User: How does a binder grip a site where exposed hydrophobic side chains sit among charged residues and loop backbone? My target is a bacterial SCP-2 sterol transfer family protein, and my binder is a 74-residue helical miniprotein.

Target: MPASSGSWPAPIRSWISMRRRSSAPQTEQRKREPGTMAVEQLTDQIRQKMAFAGAFGGKIKLDLNGEGTILLDGSSAPPAVTNDDADSDTTVKMSADTLQGLLNGTQDPTLAFMTGKIKVNGSMGHALKLASLLDD

Starting binder: DEAFMAFIERLLEGDARTQREATEDFLRSASKRRQFAKYAPEVLREAKANEGDPDSARRYRILKQFARDHLPNQ

The predicted pose of the binder on its target:
């Protein structure tokens, strides 16, 4: 039992389960998709922050726990921001509420990372760069 | 702080050797010690509150032990 601490997200079982449940479960169509409007607003805020950012190389996808995706293409400056669910070098998973807090300055990115509110699959260097860019 | 977040990543995601190297770097850095002491109470509270999630439970276990080993009575 030398690797008894191997329950961390490398086995990605919880992500697969969430990804397969990507559809809204119930009653979410009762309104005009509040999560969709929140995703659009979050995307616009990110695009505003990226307007002043340099290239960071590669692509980072923000997976908003099934509520939507925001793709940051950092191959050039300013990084391009879309809502495509394309392949990426790094996926950073968090709730829309967590992302809103990062953008508003009400969620400390270090605290969110340390507590698991932000989960990274791929390059931790990309995740650190993203946190820095959003903290601006 | 990029340096502090890199330390945290090495502590939480690294193998045993990486964790020991990160710990030695932590002990040499007054800034990292201050930042960890600043965040530790809130991090432990939140991770314990969400311990039903396996990743949160793992983070709680690691950070709780690290705080006990390297912070006075945290």
């Amino acid at each position: 039992m030398p690797a008894s601490s191997g329950s961390w997200p490398a086995p990605i079982r919880s992500w697969i389960s969430m990804r397969r449940r990507s559809s809204a479960p119930q009653t979410e169509q009762r309104k005009r998709e509040p999560g969709t409007m929140a995703v659009e607003q979050l995307t616009d805020q990110i695009r505003q922050k990226m307007a002043f950012a340099g290239a960071f190389g590669g692509k980072i996808k923000l997976d908003l726990n099934g509520e939507g995706t925001i793709l940051l293409d950092g191959s050039s400056a300013p990084p391009a921001v879309t809502n495509d669910d394309a392949d990426s070098d790094t996926t950073v998973k968090m709730s829309a509420d967590t992302l809103q807090g990062l953008l508003n300055g009400t969620q400390d990115p270090t605290l969110a990372f340390m507590t698991g509110k932000i989960k990274v699959n791929g390059s931790m260097g990309h995740a650190l760069k993203l946190a820095s860019l959003l903290d601006d | 702080d990029e340096a502090f977040m890199a330390f945290i990543e090495r502590l939480l995601e690294g193998d045993a050797r990486t964790q020991r190297e990160a710990t030695e770097d932590f002990l040499r850095s007054a800034s990292k010690r201050r930042q960890f002491a600043k965040y530790a109470p809130e991090v432990l509270r939140e991770a314990k509150a969400n311990e039903g999630d396996p990743d949160s439970a793992r983070r709680y276990r690691i950070l709780k032990q690290f705080a006990r080993d390297h912070l006075p009575n945290q």

Advisor: It has to cover the greasy surface while leaving polar groups either water or a partner. All structures and outcomes here are computed, so any change in binding is predicted rather than measured. Each variant is compared with the incumbent, the best design so far, and every change is in the binder.

User: What does p.Phe4Met do in helix 1?

Advisor: It makes a far poorer predicted binder. Phe4 rests against target Thr110 and Met114, while the variant cannot be placed reliably on the target. A flexible methionine may lack the support that the ring provides.

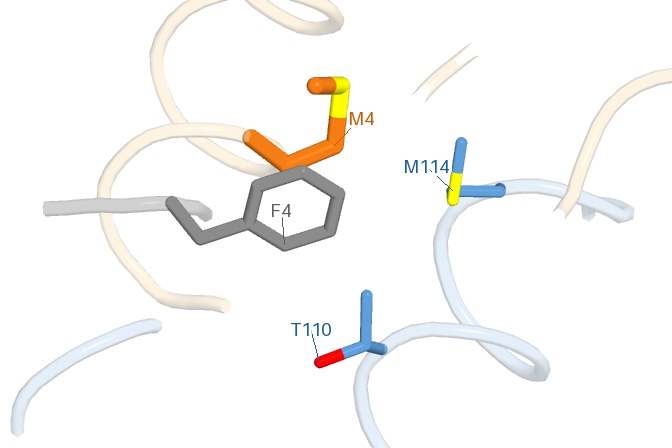
Binder p.Phe4Met, old side chain gray and new orange, beside target Thr110 and Met114 in blue. Each close-up shows one of several predicted models, with close polar atoms joined by dashes; the text follows the consensus of the predictions, so the two can differ.

User: And p.Arg59Leu in helix 4?

Advisor: This is also a far poorer predicted binder, with no dependable bound arrangement. Arg59 hydrogen-bonds to the backbone of target Phe113 and lies against Gly116. Leucine's side chain cannot donate that bond, a plausible reason for the loss.

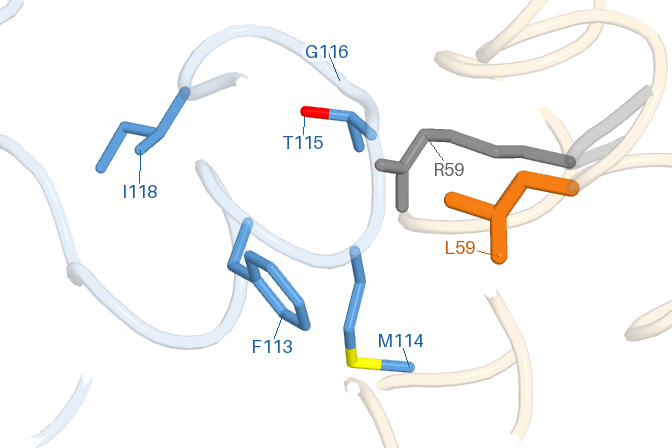
Binder p.Arg59Leu, overlaid on the earlier pose, near target Phe113 and Gly116.

User: What about p.Asp55Tyr in the same helix?

Advisor: It is a comparable predicted binder, so the starting design stays. Aspartate only grazes target Gly116 and Lys119, whereas tyrosine settles against them. Binder Ser56 gains a hydrogen bond to target Thr115's backbone, and binder Leu63 reaches target Met114, without evident benefit.

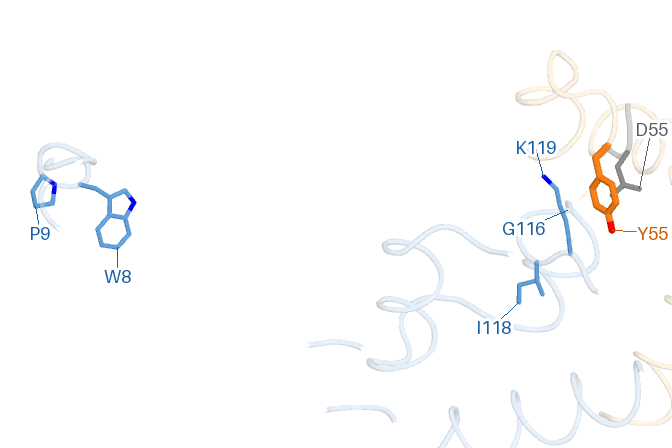
Binder p.Asp55Tyr near target Gly116, Ile118 and Lys119.

User: How does p.Glu9Ser fare in helix 1?

Advisor: Predicted binding is essentially unchanged, and the change is not kept. Glutamate touches target Phe113 and Met124, while serine reaches only Phe113, suggesting that glutamate gains little overall from Met124.

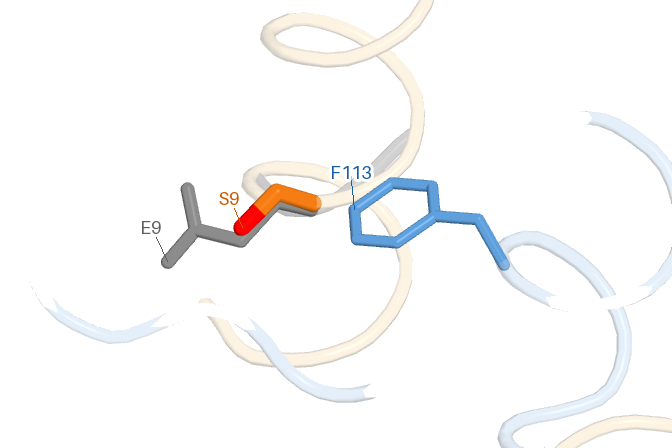
Binder p.Glu9Ser beside target Phe113, with the old binder overlaid on the new pose.

User: And p.Glu9Arg?

Advisor: That is a better predicted binder and becomes the incumbent. Arginine keeps the contacts with target Phe113 and Met124 and adds hydrogen bonds to the backbone of Val120 and Gly122. Its long stem seems to cover hydrophobic surface while its tip supplies donors that glutamate lacks.

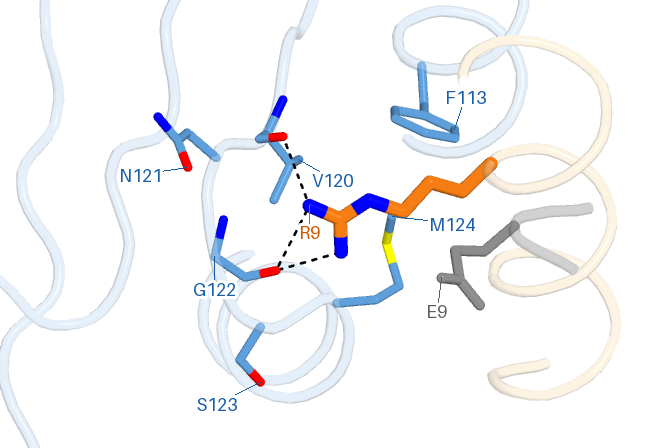
Binder p.Glu9Arg with target Phe113, Val120, Gly122 and Met124.

User: What does p.Ala47Leu do in helix 3?

Advisor: It gives a better predicted binder and is carried forward with Arg9. Alanine makes no lasting target contact, but leucine reaches target Thr115, probably extending the buried surface. Binder Arg59 also gains a hydrogen bond to target Met114's backbone.

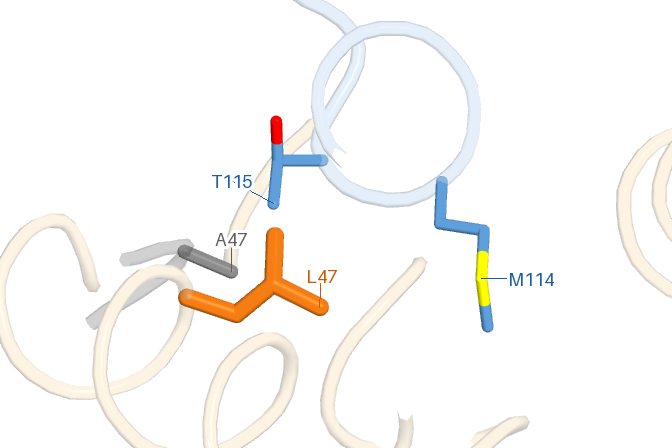
Binder p.Ala47Leu beside target Met114 and Thr115.

User: What happens with p.Arg59Gly?

Advisor: The variant is a poorer predicted binder. Arginine bonds to the backbone of target Phe113 and Met114 and lies along Thr115 and Gly116. Glycine, having no side chain, keeps none of this and may also loosen the helix.

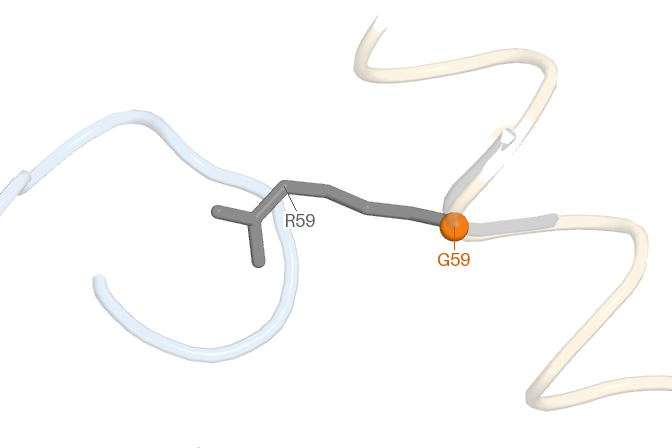
Binder p.Arg59Gly, old binder overlaid on the new pose, with no target residue near enough to draw.

User: And p.Arg59His?

Advisor: Histidine makes a far poorer predicted binder. It holds no persistent target contact, probably being too short to reach arginine's backbone partners. Elsewhere, binder Phe36 loses target Met114, and binder Val43 loses target Leu111.

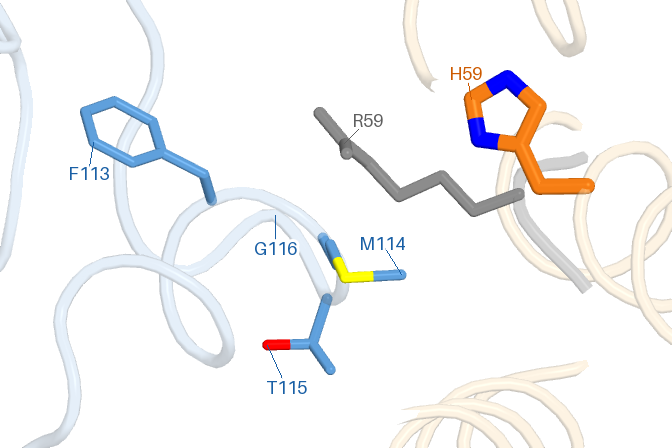
Binder p.Arg59His near target Phe113, Met114, Thr115 and Gly116.

User: What about p.Arg59Gln?

Advisor: Again the result is a far poorer predicted binder. Glutamine merely brushes target Met114, Thr115, Gly116 and Lys119, without arginine's backbone bonds. Polarity alone seems insufficient, though the contacts do not explain why glycine costs less.

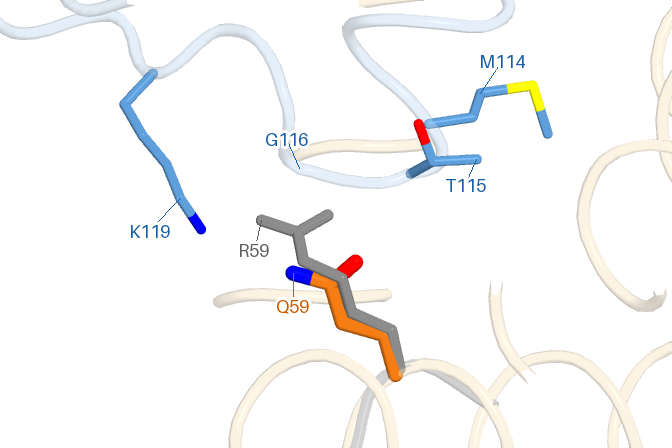
Binder p.Arg59Gln near target Met114, Thr115, Gly116 and Lys119, old binder overlaid on the new pose.

User: What if p.Phe4Tyr, p.Arg9Val and p.Phe36Leu come together?

Advisor: They make a far poorer predicted binder. Tyr4 retains target Thr110 and Met114, but Val9 keeps only target Met124, losing Phe113 and the Gly122 bond. In helix 3, Leu36 scarcely reaches target Met114, which phenylalanine covers.

Binder Leu63 gains Met114, while binder Glu2 loses target Leu128, binder Arg59 loses target Thr115, and binder Glu46 loses its salt bridge to target Lys117. This variant cannot assign blame to any single change.

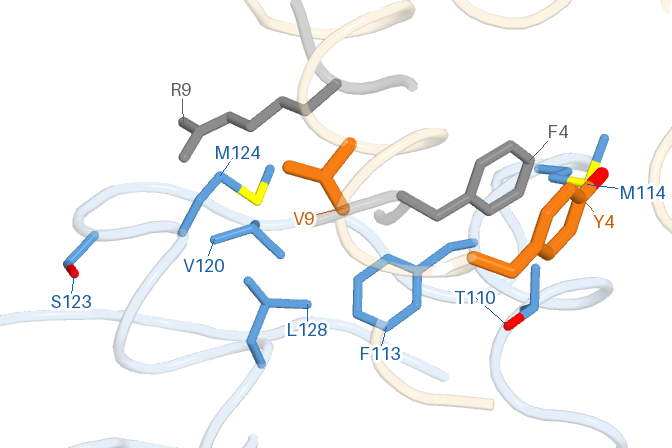
Binder p.Arg9Val and p.Phe4Tyr with target Thr110, Phe113, Met114 and Met124.

User: How does p.Val43Ile fare in helix 3?

Advisor: It is a far poorer predicted binder. Both side chains meet target Leu111, Met114 and Thr115, so the contacts do not explain it. The extra carbon may crowd an already close fit.

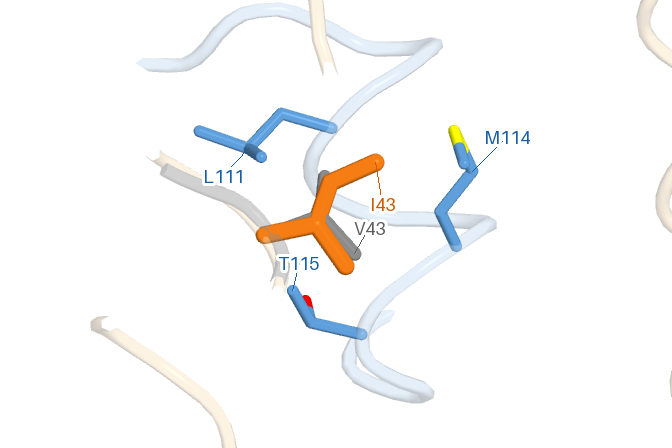
Binder p.Val43Ile among target Leu111, Met114 and Thr115.

User: And p.Tyr39Trp, a helical turn away?

Advisor: The variant is a similar predicted binder, so Tyr39 stays. Tryptophan still touches target Asp108, Thr110 and Met114 and adds Leu111, but gives up tyrosine's hydrogen bond to Asp108. The gain and loss may cancel.

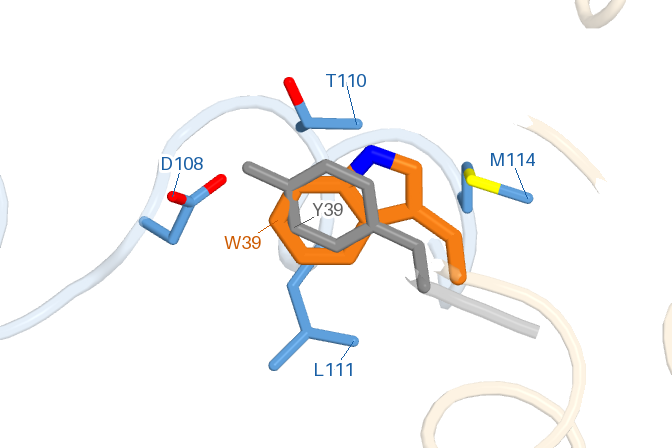
Binder p.Tyr39Trp with target Asp108, Thr110, Leu111 and Met114.

User: What does p.Arg9Val do alone?

Advisor: By itself it yields a far poorer predicted binder. Valine still meets target Phe113 and Met124 but cannot bond to Gly122's backbone. Hydrophobic contact apparently cannot replace arginine's polar tip, and valine's branching also suits helices less well.

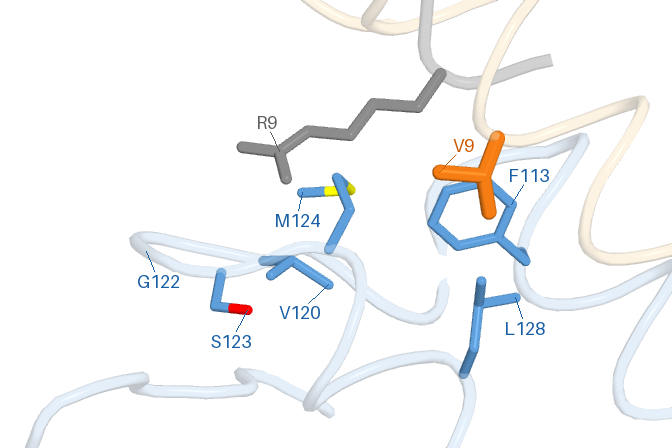
Binder p.Arg9Val near target Phe113, Gly122 and Met124.

User: What about combining p.Glu2Ala, p.Ala6Leu and p.Val43Ala?

Advisor: This is a better predicted binder, and all three changes enter the incumbent. In helix 1, Ala2 keeps glutamate's contact with target Leu128, while Leu6 lies against target Met124, which alanine only skims. Ala43 retains target Met114 but releases Leu111 and Thr115, and binder Leu12 now reaches Met114.

Fuller coverage of Met124 and more room around Met114 could both help, but no change is isolated.

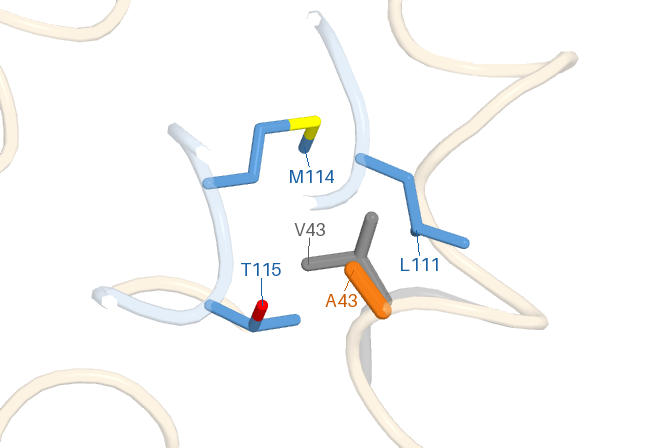
Binder p.Val43Ala beside target Leu111, Met114 and Thr115.

User: What follows from p.Asn50Asp in helix 3?

Advisor: It gives a roughly equivalent predicted binder and is not adopted. Neither residue engages the target consistently, so the added charge probably has little to act on.

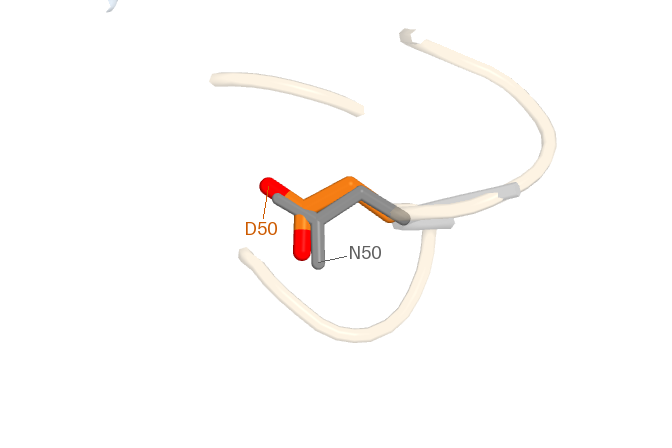
Binder p.Asn50Asp, with no target residue close enough to show.

User: And p.Leu47Glu?

Advisor: Glutamate makes a poorer predicted binder, although it still touches target Thr115. Binder Arg59 trades its backbone bond with target Phe113 for one with Thr115 and sits near the like charge of target Lys119. Binder Arg9 loses its bond to target Gly122, and binder Asp55 its salt bridge to Lys119. A charge here may unsettle the wider polar network.

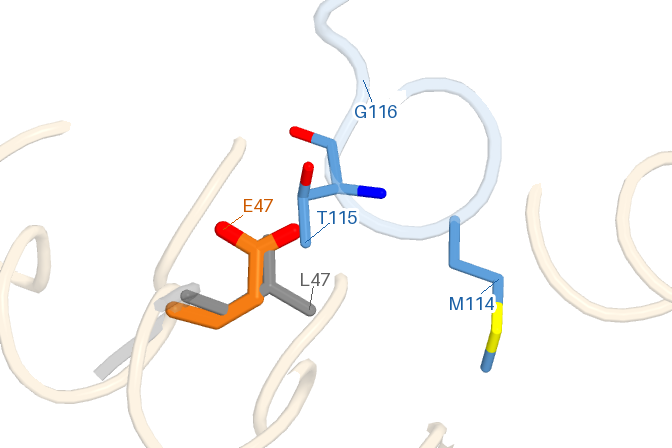
Binder p.Leu47Glu near target Met114, Thr115 and Gly116.

User: How does p.Leu47Phe compare?

Advisor: It too is a poorer predicted binder than the incumbent. The ring reaches target Met114 as well as Thr115, and binder Leu63 also gains Met114, but binder Phe4 and Phe36 lose it. Binder Tyr39 gains target Leu111 while losing its bond to Asp108. The extra bulk seems to displace useful contacts.

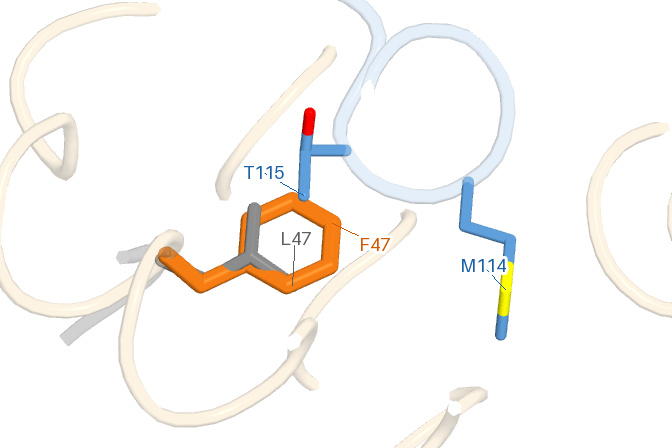
Binder p.Leu47Phe beside target Met114 and Thr115.

User: What does p.Leu27Lys do in helix 2?

Advisor: Predicted binding stays about level, and the incumbent stands. Neither leucine nor lysine maintains contact with the target, which probably explains the tolerance.

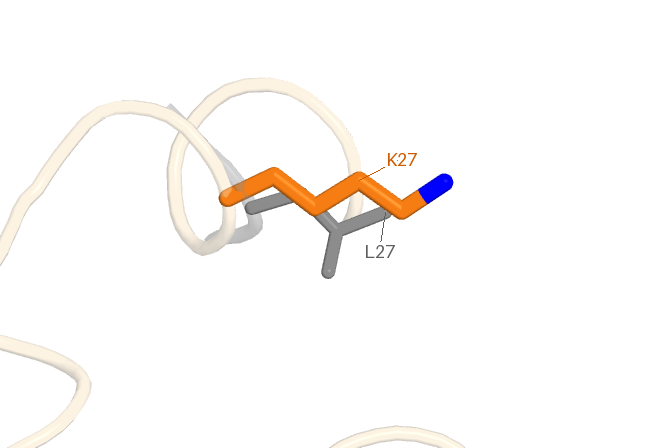
Binder p.Leu27Lys, with no target residue within drawing range.

User: Which design is best overall, and what does this target want from a binder?

Advisor: The best carries p.Glu2Ala, p.Ala6Leu, p.Glu9Arg, p.Val43Ala and p.Ala47Leu. It is a far better predicted binder than the start, with a confidently modelled interface.

Final binder: DAAFMLFIRRLLEGDARTQREATEDFLRSASKRRQFAKYAPEALRELKANEGDPDSARRYRILKQFARDHLPNQ

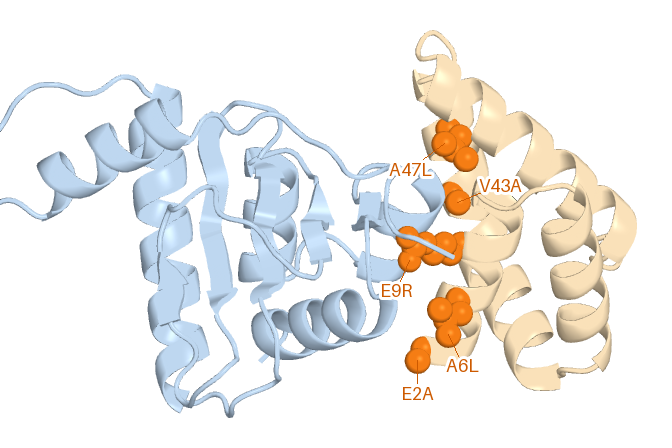
The final complex, target pale blue and binder pale orange, with side chains that differ from the start as orange spheres.

The predictions favor hydrophobic coverage bordered by long hydrogen-bond donors. Binder Phe4, Met5, Ile8, Leu12 and Phe36 cover the patch around target Thr110, Phe113 and Met114. Arginine is preferred at binder positions 9 and 59, reaching target backbone at Val120 and Gly122, and at Phe113 and Met114, respectively. Binder Glu46 and Asp55 pair with target Lys117 and Lys119.

They also favor leucine at binder position 47, against target Thr115, and the combination of Ala2, Leu6 and Ala43. Position 39 accepts tyrosine or tryptophan, while the changes at 27 and 50 make little difference. They argue against replacing either arginine, and against methionine at 4, isoleucine at 43, and glutamate or phenylalanine at 47.